# Side-chain replacements in a minibinder against an acyl-CoA thioester hydrolase

The target was an acyl-CoA thioester hydrolase from Gammaproteobacteria.

Target sequence: MKSFPLKPRFSETDAMGHINNTSIAVWFETARLEFLTDVFIDKGDGQPNWFMASQTIDYLSENLFGIEVRMDLSVIHIGNTSFKVGCKMYQNDKQTVRASAVLVHVDLATKKPTPIHDRMRAILEQELDADWL

Starting binder sequence: SDPATVRRIEAQFRSLRRLVAEARRGGFSAAAKRRLYVAMYAIGMSIERAYRDLGLLPQRDVARFYRELVRIAQENGLKIDEAVAAGQEVENQ

All structures and effects on binding were computational predictions, not measurements.

## Helix 4 and the start of helix 3

The first step, I80R, replaced a binder helix 4 residue that lay against target F10 and G17 and shared a backbone hydrogen bond with target A15. The variant ranked worse than the starting design, which remained the incumbent. It could not be placed reliably on the target, possibly because a charged side chain is poorly suited to the nonpolar surface around F10.

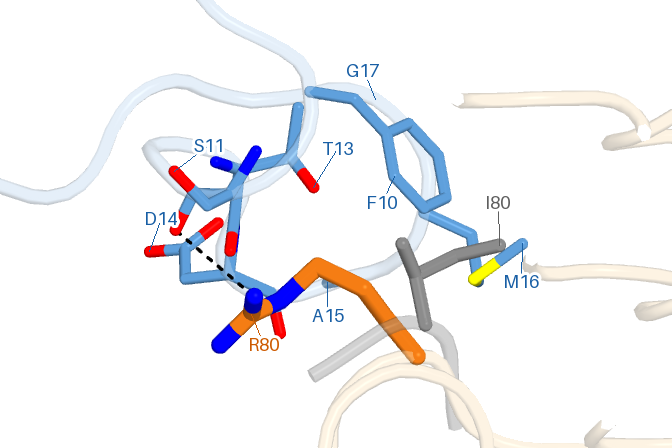
Binder replacement I80R near target F10, A15 and G17, with the old side chain gray, the new one orange and target residues blue. Only one of the repeated predictions is pictured each time, with dashes for its possible hydrogen bonds; the description keeps to bonds found in a majority of the models.

Q59M altered a helix 3 glutamine that contacted target I67 and hydrogen-bonded to target N92. It was predicted to be neutral and was not retained. Methionine kept the I67 contact without the hydrogen bond, suggesting that this bond contributed little in the starting design.

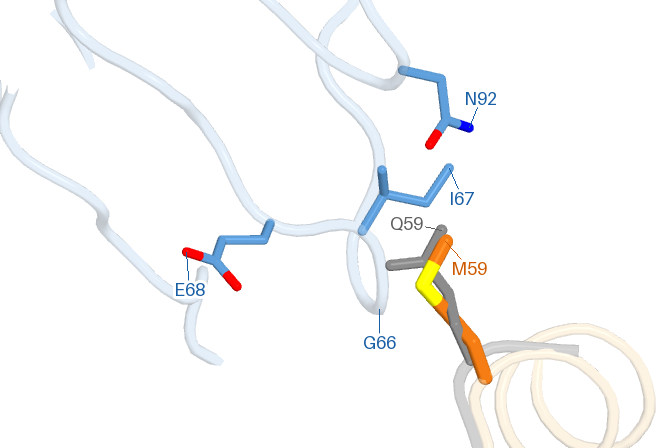
Q59M beside target G66, I67, E68 and N92.

In helix 4, D81P replaced an aspartate resting on target D14 and A15. The predicted effect was negative, and the aspartate stayed. The modelled complex was uncertain, but proline may have constrained the backbone next to the hydrogen bond between binder I80 and target A15.

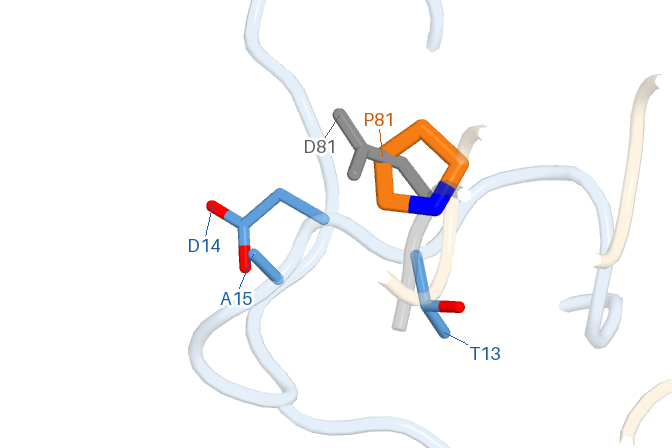
D81P beside target T13, D14 and A15.

## Helices 1 to 3 and the surface around target F10 and F65

M40S/Y51I changed helix 2, where M40 grazed target F10 and Y51 lay against target K7 and G66. The pair ranked far worse and was discarded. No dependable binding geometry emerged. Loss of the broad aromatic side chain at position 51 was a plausible cause, although the serine could also have contributed.

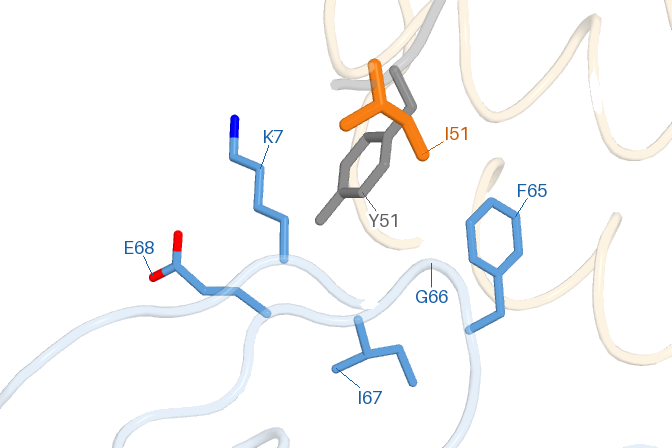
Y51I with target K7 and residues F65 to E68.

The next step combined R17K/G44A/Y66L. R17, in helix 1, had no persistent target contact, and G44, in helix 2, only brushed target F10 and F65. Y66, in helix 3, contacted both phenylalanines and target G17, to whose backbone it hydrogen-bonded. The combination was a poorer predicted binder and was dropped. Its placement was too uncertain to interpret, and the three effects could not be separated.

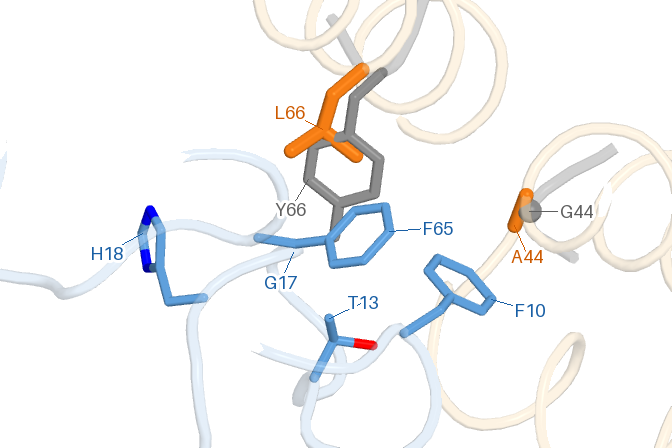
Y66L and G44A near target F10, G17 and F65.

I47V/V62F shortened a helix 2 residue touching target F65 and enlarged a helix 3 residue touching target G66. This was predicted to be deleterious, so the incumbent stood. The new contacts could not be assigned. Phenylalanine may have crowded the target backbone at G66, or valine may have covered F65 less well.

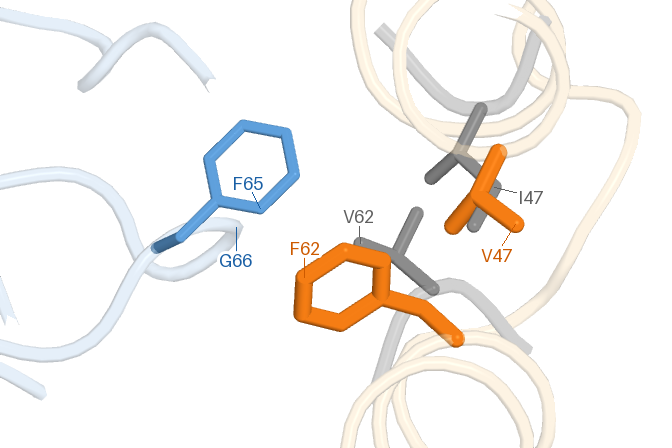
V62F and I47V opposite target F65 and G66.

G44M put a long side chain on the helix 2 glycine that skirted target F10 and F65. It ranked worse and was not kept. The model gave no trustworthy arrangement of the two chains. One inference, also compatible with the earlier variant containing G44A, was that this position had little room for a side chain.

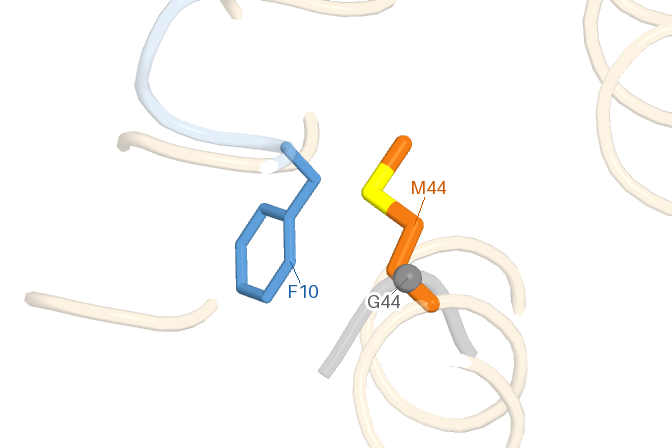
G44M next to target F10.

Y41L/R52E also lay in helix 2. Y41 rested on target F10, while R52 contacted target K7 and the like-charged R9 and hydrogen-bonded to the K7 backbone. The predicted effect was negative, and both original residues stayed. The binding mode was unresolved. Any electrostatic gain from glutamate may have been outweighed by loss of the arginine's hydrogen bond or the tyrosine's ring.

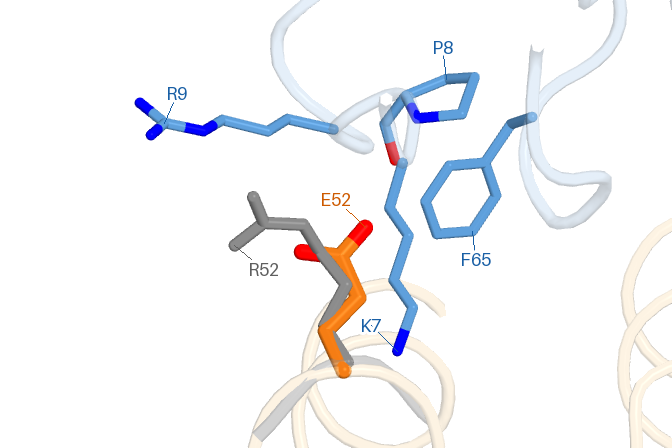
R52E with target K7, P8, R9 and F65.

A21E added a charge at a helix 1 position without any lasting target contact. It ranked about level with the incumbent and was not adopted. Glutamate likewise stayed clear of the interface, which probably explained the result.

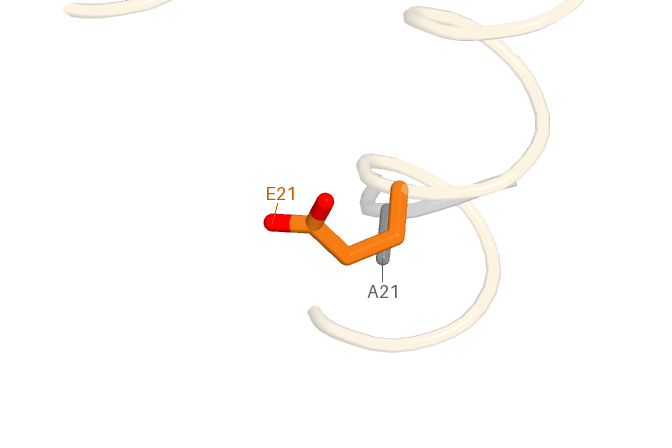
A21E on the binder, with no target residue near enough to be shown.

Y66A removed the helix 3 ring that contacted target F10, G17 and F65, along with its hydrogen bond to the G17 backbone. The replacement was predicted to be beneficial, and this variant became the incumbent. Alanine touched only target F65, while binder Q59 switched its hydrogen bond from target N92 to the backbone of target G66. Less bulk may have let helix 3 settle more favorably, although the contacts alone did not explain the gain. Leucine, tried earlier, was larger than alanine and had come with other replacements.

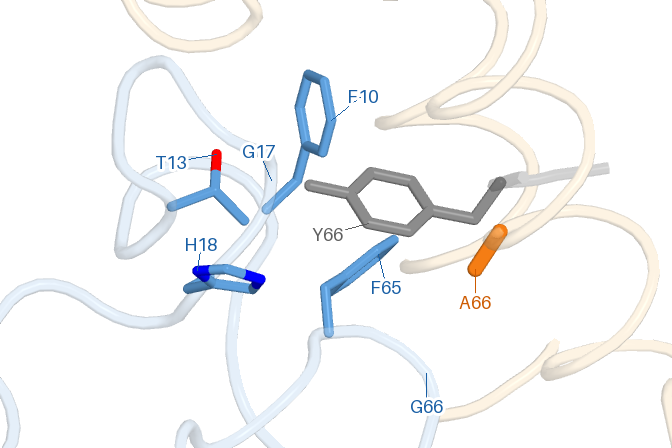
Y66A among target F10, G17, F65 and G66.

On this background, M40L exchanged the helix 2 methionine at the fringe of target F10. It was predicted to be neutral and was set aside. Leucine was similarly peripheral. Elsewhere, binder V70 and I80 gained contacts with target G17 and T13, respectively, and binder Q74 hydrogen-bonded to the backbone of target M16. Additional contacts therefore did not guarantee a better rank.

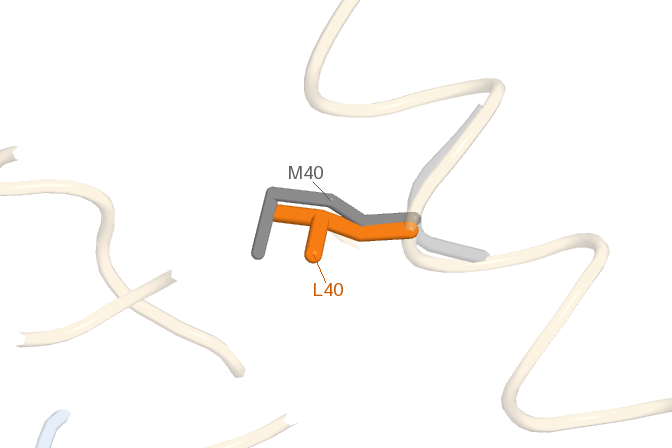
M40L on the binder, with no target residue within drawing distance.

## The target loops around G66 and A15

Q59R/K79V replaced the helix 3 glutamine, now touching target I67 and bonded to the target G66 backbone, and a loop lysine lying against target A15. The pair was a poorer predicted binder and was not carried forward. Arginine hydrogen-bonded to target N92 in place of the glutamine's interactions, and valine kept the A15 contact. Binder I80 reached target T13 but lost its backbone bond to A15. Either lost hydrogen bond could have contributed.

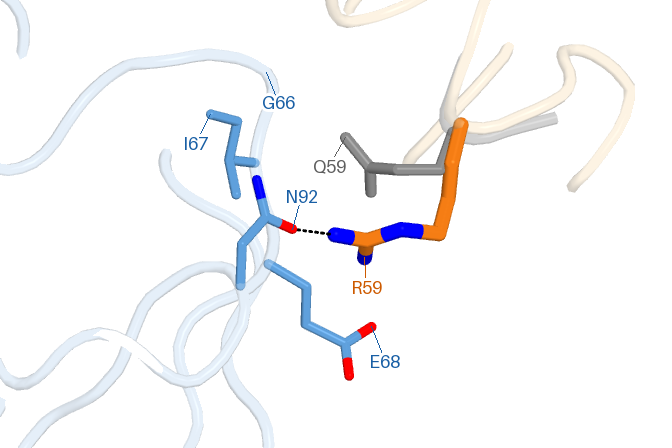
Q59R facing target G66, I67, E68 and N92.

Q59L changed the same glutamine, with its bond to target G66 and contact with I67, in isolation. It ranked worse, and glutamine was retained. Leucine made only marginal contact with G66. Because methionine had preserved the I67 contact and been neutral, albeit before Y66A, leucine's shorter, branched shape may have mattered alongside the missing hydrogen bond.

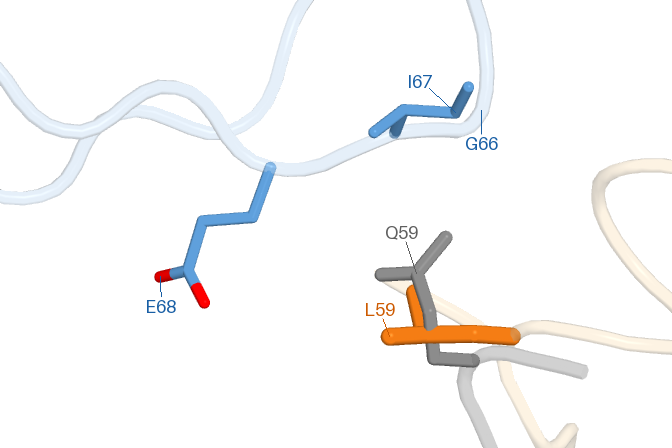
Q59L near target G66, I67 and E68.

Y51W/I80M involved both loops. In the incumbent, Y51 of helix 2 contacted only target K7, while I80 of helix 4 touched target F10 and G17 and shared a backbone bond with A15. The variant ranked far better and became the incumbent. W51 spread across target K7, P8, F65, G66, I67 and E68, and its backbone hydrogen-bonded to K7. M80 preserved the isoleucine's interactions. The large indole, bridging two target segments, was the likelier source of the gain, but neither replacement was tested alone.

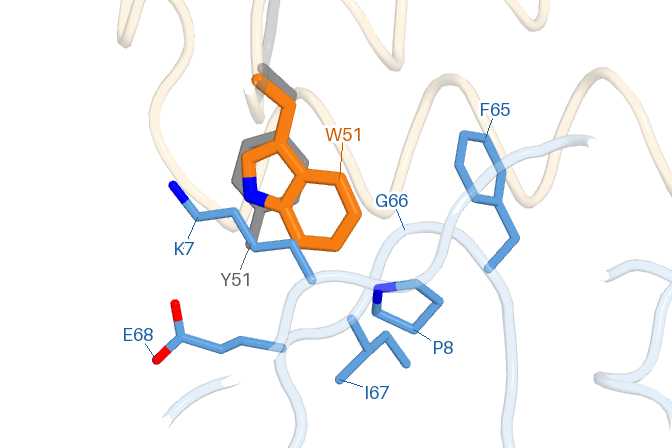
Y51W with target K7, P8 and residues F65 to E68.

V62A/Q74K/V84I followed. In helix 3, V62 sat against target G66 and Q74 lightly touched target M16; in helix 4, V84 contacted target F10 and S11. The predicted effect was positive, and all three replacements were carried forward. A62 and K74 kept their predecessors' contacts, and I84 additionally reached target T13. Binder A63 formed a backbone-to-backbone hydrogen bond with target G66, as binder Q59 moved its bond from G66 back to target N92. Binder M80 traded target G17 for T13, and binder D81 lost contact with target D14. A smaller residue at position 62 may have let the backbones approach, and isoleucine may have improved nonpolar packing, but their separate contributions were unknown.

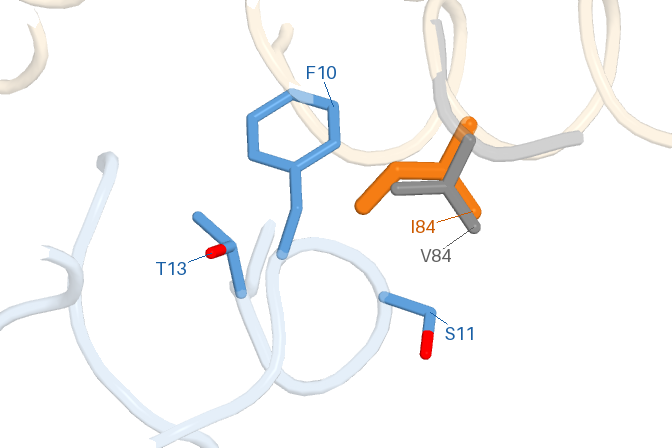
V84I beside target F10, S11 and T13.

D81Q replaced the helix 4 aspartate, which by then contacted only target A15. It was predicted to be deleterious, leaving the incumbent unchanged. Glutamine kept that contact and added a hydrogen bond to the A15 backbone. However, binder A62 and A63 lost their interactions with target G66, and binder K79 left A15. Since proline had also ranked worse here, aspartate may have helped to stabilize or position the start of helix 4.

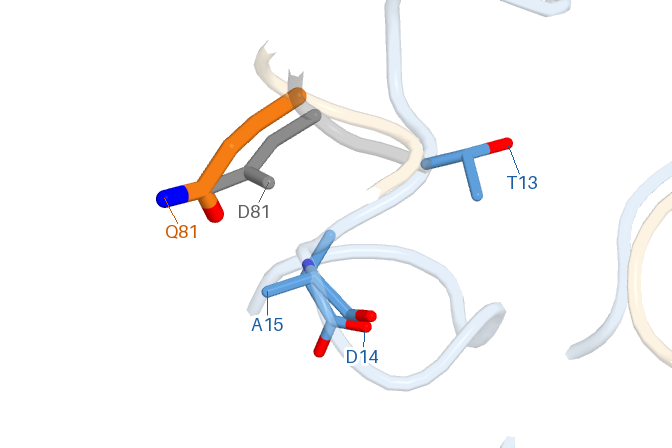
D81Q near target T13, D14 and A15.

## The interface as a whole

The best design carried Y51W/V62A/Y66A/Q74K/I80M/V84I. It ranked far better than the starting design, and its interface was predicted with confidence.

Final binder sequence: SDPATVRRIEAQFRSLRRLVAEARRGGFSAAAKRRLYVAMYAIGMSIERAWRDLGLLPQRDAARFARELVRIAKENGLKMDEAIAAGQEVENQ

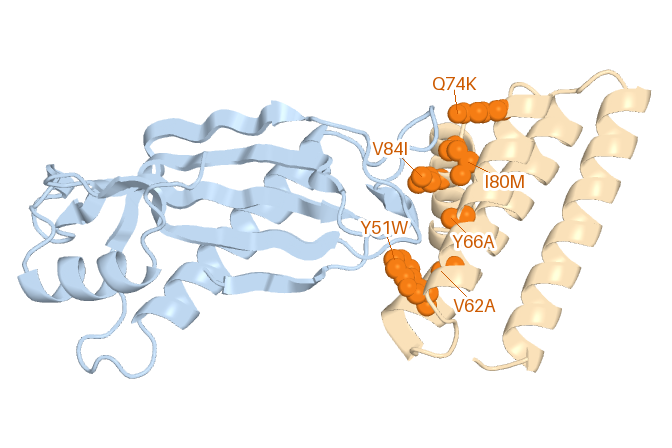
The final complex, with the target pale blue, the binder pale orange and side chains that differ from the start as orange spheres.

The predictions favored a binder that covered target F10 and F65 with nonpolar side chains and hydrogen-bonded to the neighboring loop backbones. Binder Y41, M45, L69, M80 and I84 surrounded F10, while binder I47 and A66 met F65. Binder E48 formed a salt bridge with target R9 and bonded to the F10 backbone. Binder R52, A63 and M80 bonded to the backbones of target K7, G66 and A15, respectively.

The preferred binder side chains were a large aromatic at position 51, small residues at 62 and 66, glycine at 44, glutamine at 59, aspartate at 81 and hydrophobic residues at 80 and 84. The evidence for positions 51, 62 and 84 came only from combined replacements. The predictions disfavored arginine at 80, methionine at 44, leucine at 59 and proline or glutamine at 81, as well as combinations that shrank position 51, enlarged 62 or reversed the charge at 52.